# Designing a minibinder against 5-carboxymethyl-2-hydroxymuconate isomerase

The target was 5-carboxymethyl-2-hydroxymuconate isomerase from Paracoccaceae.

Target sequence: MANVKFFIDAALMREKDAALDGLLAQTRALLCARLDIPEAACQFVAIGVRSLADQPAVNIEISLLPKPDRTAEKLRSLCEDARDIATRILSAHTAVRCAQLDAATYIAIK

Starting binder: HRYRELARRMERFDRYVQEKNAEYNLGAMARAVAEALELLRELVRNPDDADARRRADRYLYVLRVMFGDYYAPFMRPR

Predicted complex (target, then binder):
Amino acid sequence: MANVKFFIDAALMREKDAALDGLLAQTRALLCARLDIPEAACQFVAIGVRSLADQPAVNIEISLLPKPDRTAEKLRSLCEDARDIATRILSAHTAVRCAQLDAATYIAIK
Amino acid sequence: HRYRELARRMERFDRYVQEKNAEYNLGAMARAVAEALELLRELVRNPDDADARRRADRYLYVLRVMFGDYYAPFMRPR
């Protein structure tokens, strides 16, 4: 299970509209391979936002459940790659945040 | 037998990716190729490893999605 939100400055999102499907597809394929997750278990969205001009125009939030093989090193590598993909495709400074959810309390109704 | 040929093709693609590293955002790509190659080599040793097969298929899909035109020529039969 993984939930990924791309918060993209609204003007940038309009400018790069044609690239969004590719961004989402490439990032999902990579995340699913690295974490061994079926694509059906993931939710990927791009969200247009108003952002401050001195902050990254793209912010990616990744929420996922912990598993033993999802080490800090593996998650860091995934975040770096997700950042680099978005930076290349959108030509914009990208930040990434990844949070592991508490499996005992997390609820998703699909 | 099938996995030996795929692993050999992936080794050629790995060399190509290493040579072209500066022209593309290849960190994610180079890691995906390295993972795919490791899994294909495991499948040469143990073709019945379902876990390795599933994981290899995911990485092959990553390469197809990210590298399309460059990846396909390396994976076609010669």

All structures and the effects of all swaps were inferred from computer predictions, not measured.

1. The first design combined R54S, R58H, Y59H and Y61E on the binder's third helix, and predicted affinity fell far below that of the start. R54 and R58 had formed salt bridges with target D36, while Y59 had rested against target A33 and R34, and Y61 against target A29. No reliable binding pose emerged. Losing the charge pairs was a plausible cause, though no single swap could be blamed.

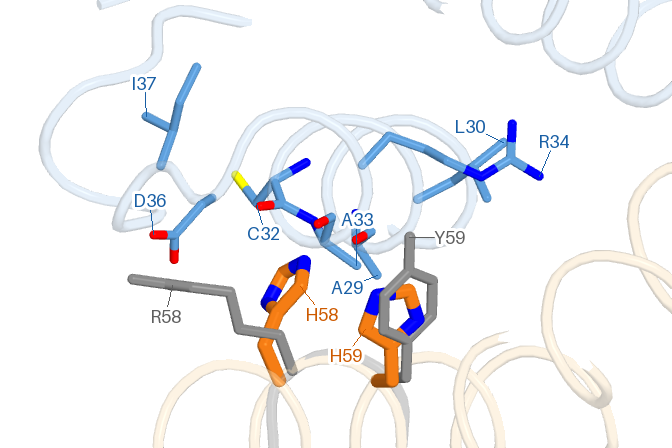
R58H and Y59H overlaid on the earlier pose near target A33, R34 and D36, with old side chains gray, new ones orange and target residues blue. Here and below, any dashes link polar atoms that lie close in one sampled model; some don't hold up in repeat predictions, and the text doesn't count them.

2. N25G, in a binder loop, left predicted affinity about the same. The asparagine had touched target D84, whereas glycine made no lasting contact, and binder R55 also lost its salt bridge to target D36. Neither contact appeared essential here, and the starting design stayed in place.

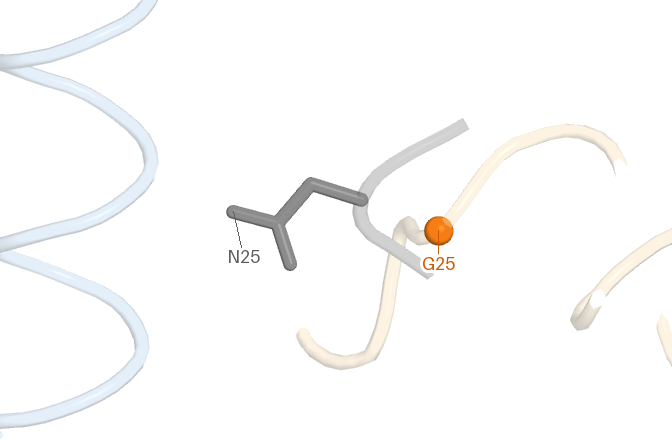
N25G, with the old binder overlaid on the new pose and no target residue near enough to draw.

3. A32E on helix 2, with R55K, Y59R and M66A on helix 3, brought a large predicted loss. The binder could no longer be placed with confidence. A32 had made no stable contact, but R55 had paired with target D36, and M66 had lain against target Q26 and I85. Alanine probably left a gap at 66, and arginine at 59 may have repelled target R34, which the tyrosine had touched.

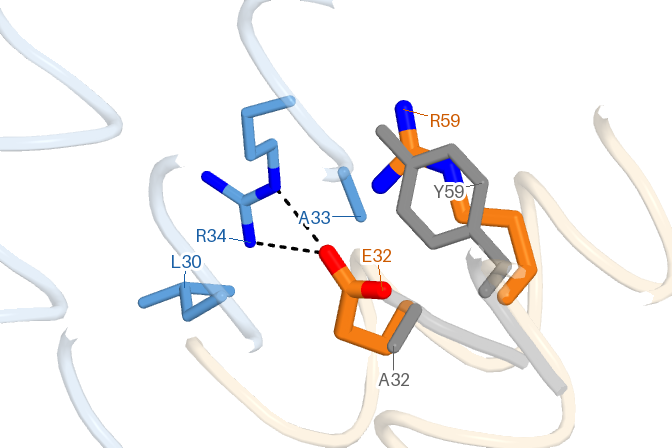
Y59R and A32E with target L30, A33 and R34.

4. V62A on helix 3 produced a predicted gain. Valine had touched target A29 and L30, while alanine reached only A29. Binder E35 gained a salt bridge to target R34 and binder V65 met target A29, although some other packing against target R34 and I85 disappeared. The smaller side chain may have let the helices settle into a better fit. This became the best design so far.

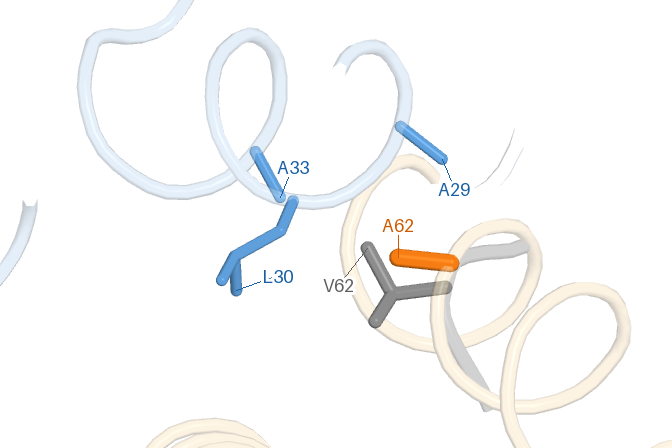
V62A beside target A29, L30 and A33.

5. The loop swap N25G, now added to V62A, made no appreciable difference to predicted affinity. Neither asparagine nor glycine held a contact with the target in this background, so there seemed little to lose or gain. N25 was retained.

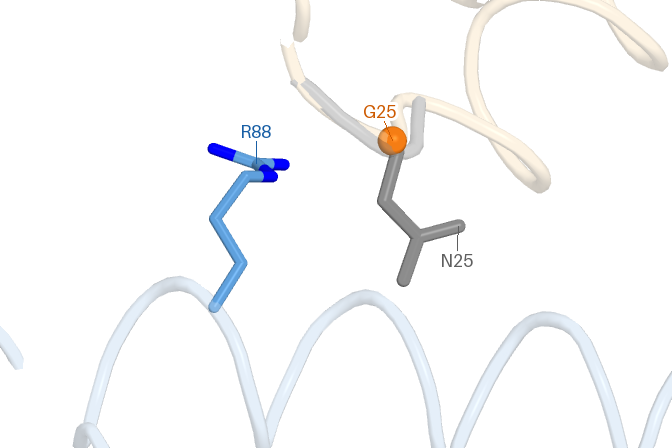
N25G with target R88.

6. With R54P, R55I, R58N and A62V, all on helix 3, predicted affinity was far lower. All three arginines had formed salt bridges with target D36, and R55 also with target D69. The new design had no dependable pose. The starting binder had docked with valine at 62, so the likelier culprits were the loss of positive charge and the proline, which tends to disrupt helices.

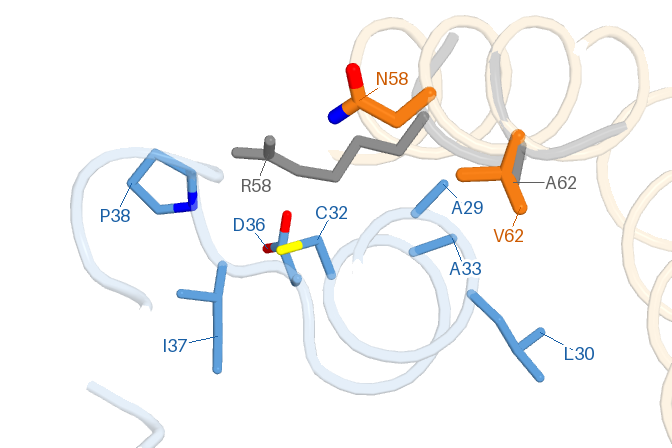
R58N and A62V overlaid on the earlier pose near target A29, A33, D36 and I37.

7. Y16F and E23Q on helix 1, M29Q on helix 2 and Y70L on helix 4 together raised predicted affinity. Position 29 only grazed target R88 before and after, and the other three had no persistent target contact. The contacts did not explain the gain, and no swap could be credited alone. All four were carried forward with V62A.

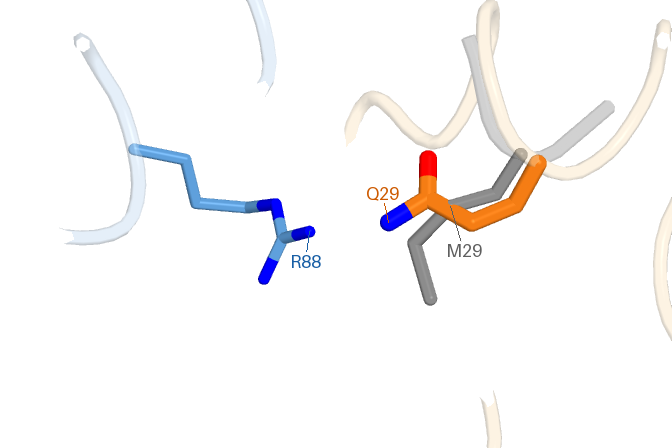
M29Q beside target R88.

8. Predicted affinity was essentially unchanged by F74Y on helix 4. Neither ring engaged the target, so the added hydroxyl apparently found no partner there. Binder R31 lost its hydrogen bond to target S77 without evident cost. The swap was not kept.

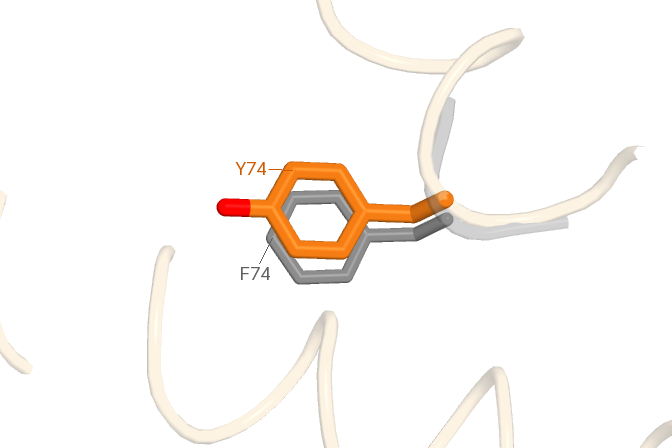
F74Y, with no target residue near enough to draw.

9. A28I and R31Y on helix 2, joined by R54E and Y61F on helix 3, gave a large predicted loss. A28 had sat against target D81 and I85, and Y61 against target A29 and E39. The two arginines had paired with target D81 and D36. With no trustworthy new pose, the explanation remained tentative: two salt bridges were removed, and glutamate at 54 would have faced an aspartate of like charge.

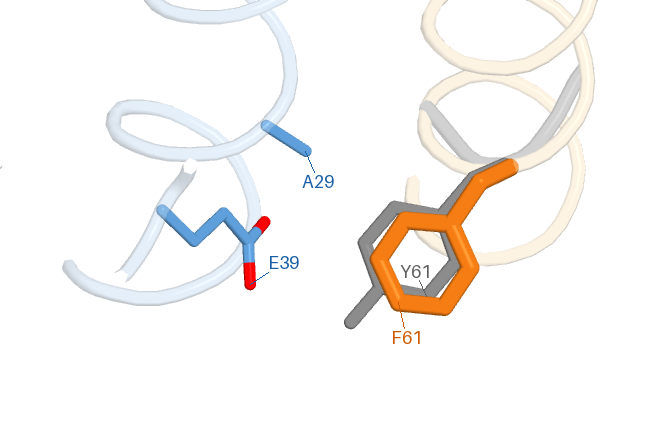
Y61F overlaid on the earlier pose with target A29 and E39.

10. The next design carried A28I, R54K, R58K and Y59F, and its predicted affinity was much lower. Isoleucine added a contact with target D84, and phenylalanine one with target R34. Both lysines kept salt bridges to target D36, but K58 lacked the arginine's packing against target D36 and I37 and its hydrogen bond to the I37 backbone. Binder R55 also let go of target D36, and binder D51 came unfavorably near it. Charge alone thus seemed insufficient, perhaps because arginine's flat, branched tip offers more hydrogen bonds, though extra bulk at 28 could also have hurt.

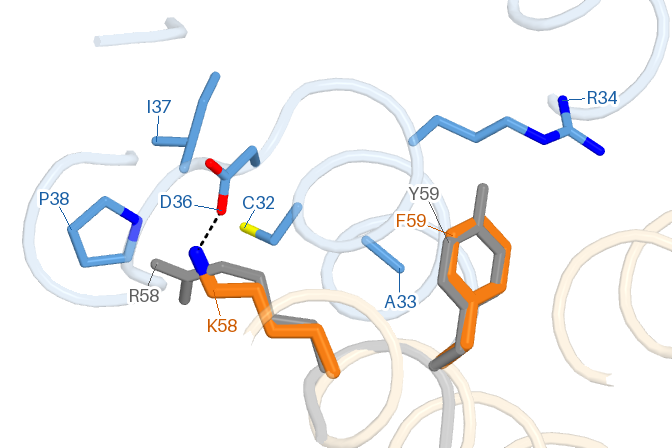
R58K and Y59F with target A33, R34, D36 and I37.

11. On its own, Y59F left predicted affinity level with the best design so far. The ring kept its contact with target A33 and added target R34, while binder R31 lost its hydrogen bond to target S77. The hydroxyl appeared dispensable, which pointed to the other three swaps, or the combination, as the source of the previous loss. Y59 stayed.

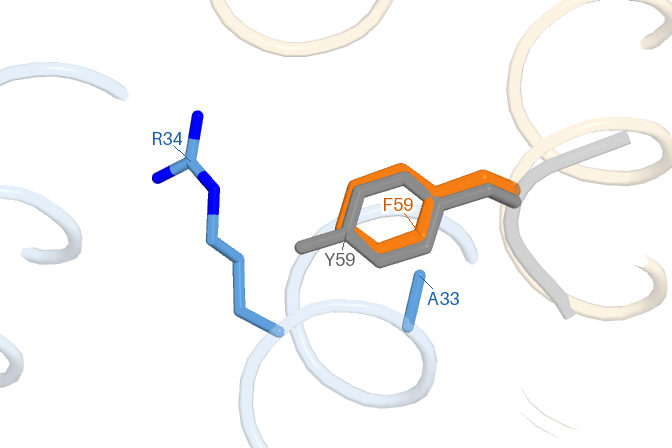
Y59F beside target A33 and R34.

12. Q29Y on helix 2 led to higher predicted affinity. Where glutamine had merely brushed target R88, tyrosine lay against target I85 and R88 and formed a hydrogen bond with target Q26. Binder M66 also gained contact with target L30, although the bond from binder R31 to target S77 was lost. Tyrosine probably suited this site because its ring covered nonpolar surface while its hydroxyl reached a polar partner. The swap joined the best design so far.

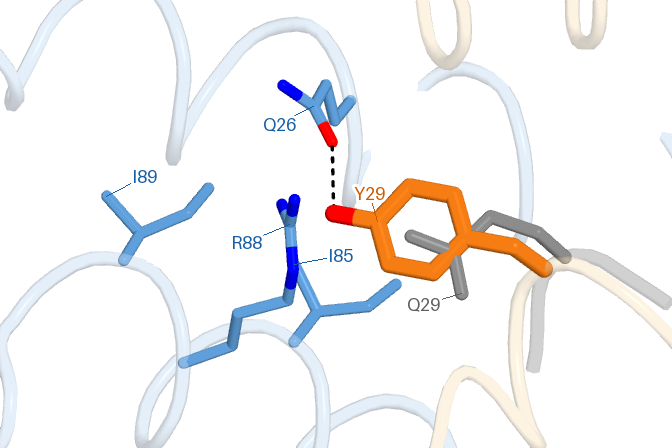
Q29Y among target Q26, I85, R88 and I89.

13. A predicted loss followed Y29Q and E42R on helix 2 with A50E and M66F on helix 3. Glutamine at 29 only skimmed the three target residues that tyrosine had engaged. Positions 42 and 50 made no stable target contact, and F66 touched target Q26 and L30 as methionine had. Undoing the previous gain was the simplest explanation, though the other swaps may have contributed.

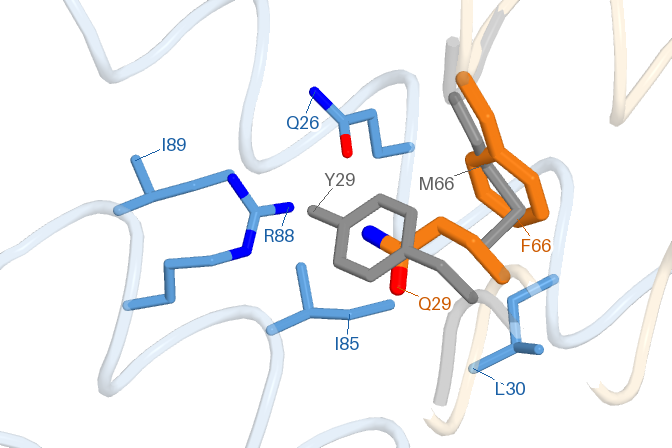
M66F and Y29Q with target Q26, L30, I85 and R88.

14. L26Y, in the loop before helix 2, yielded neither a predicted gain nor a loss. Tyrosine kept leucine's contact with target R88, and new hydrogen bonds involving backbone atoms linked binder Y26 and Q23 to target R88, and binder A28 to target D84. These extra contacts did not translate into stronger predicted binding, and L26 remained.

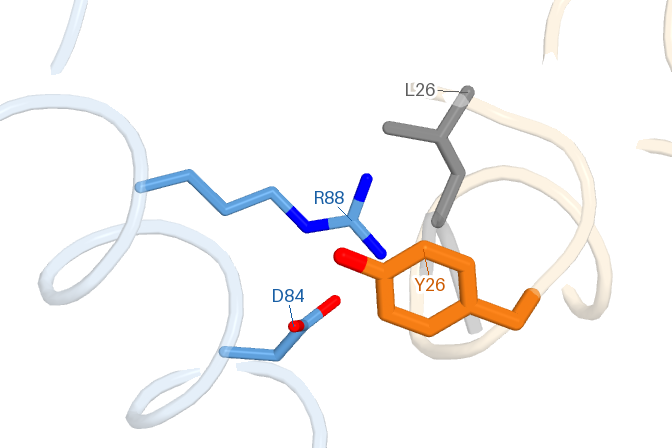
L26Y beside target D84 and R88.

15. M66Q on helix 3 lowered predicted affinity sharply. Methionine had nestled against target Q26 and L30, and the glutamine design had no convincing pose. Because the two side chains are similar in size, this single swap suggested that the site needed nonpolar character. An amide is costly to shield from water unless it finds hydrogen-bond partners.

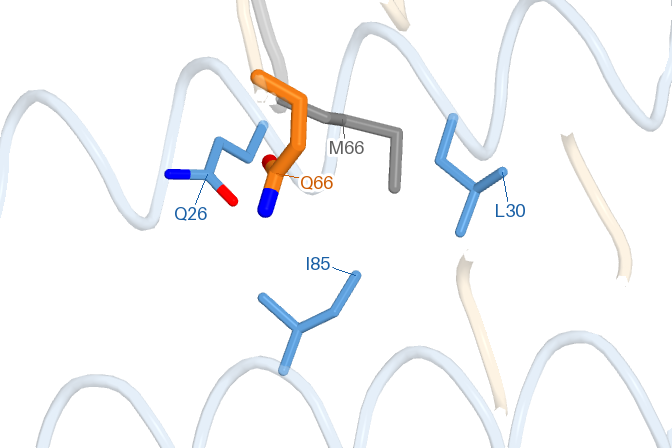
M66Q overlaid on the earlier pose near target Q26, L30 and I85.

16. Combining A28V and R31E on helix 2 with A62E and M66K on helix 3 caused a large predicted loss. The binder's placement became uncertain, leaving only the old contacts as a guide. R31E reversed the charge that had paired with target D81, and A28V added bulk beside it. The other two swaps put charges where the binder had met the nonpolar target residues A29 and L30. Any of these could have contributed.

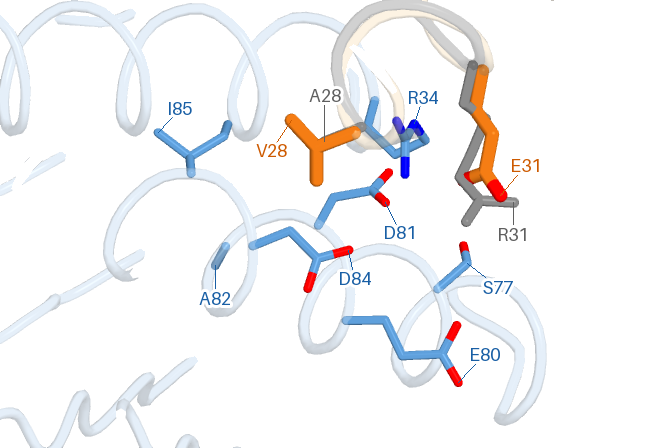
A28V and R31E overlaid on the earlier pose near target R34, D81, D84 and I85.

17. After A62Y on helix 3, predicted affinity was far lower. Tyrosine touched target L30 as well as A29, but binder A28 and Y29 lost contact with target I85, and binder R31 lost its packing against target D81. The large ring probably propped the binder away from the target, consistent with alanine also outperforming valine here.

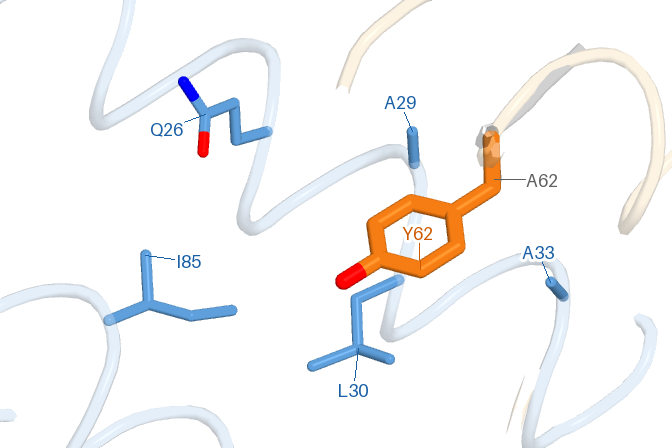
A62Y among target Q26, A29, L30, A33 and I85.

The best design overall was design 12, which differed from the start by Y16F, E23Q, M29Y, V62A and Y70L. Its predicted affinity was far higher than the starting binder's, and its interface was modelled with confidence.

Final binder: HRYRELARRMERFDRFVQEKNAQYNLGAYARAVAEALELLRELVRNPDDADARRRADRYLYALRVMFGDLYAPFMRPR

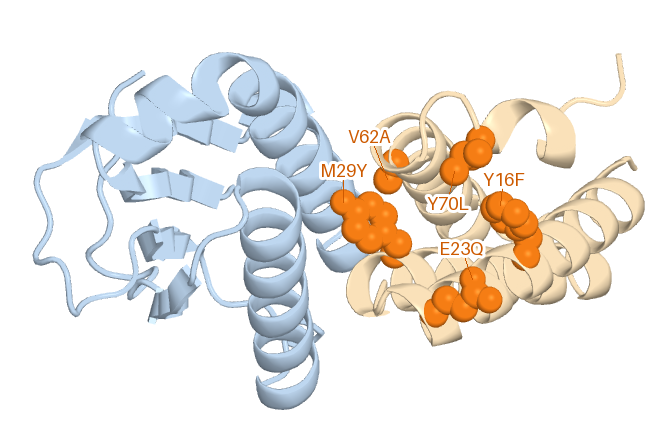
The final complex, with the target pale blue, the binder pale orange and side chains that differ from the start as orange spheres.

The predictions favored a binder whose third helix fitted closely against the target's A29, L30 and A33. Single swaps gave the clearest evidence: a small alanine at binder position 62, a nonpolar methionine at 66 and, on helix 2, a tyrosine at 29 reaching target Q26, I85 and R88. Either tyrosine or phenylalanine served at binder position 59, with Y61 and V65 completing the packing.

Around this patch, the favored designs kept arginines at 54, 55 and 58 facing target D36, R31 and a small A28 facing target D81, and E35 facing target R34. These assignments were less certain, because they rested on combined swaps or on contacts alone. The predictions argued against bulk at 62, a polar side chain at 66, and combinations that replaced the interface arginines, even with lysine.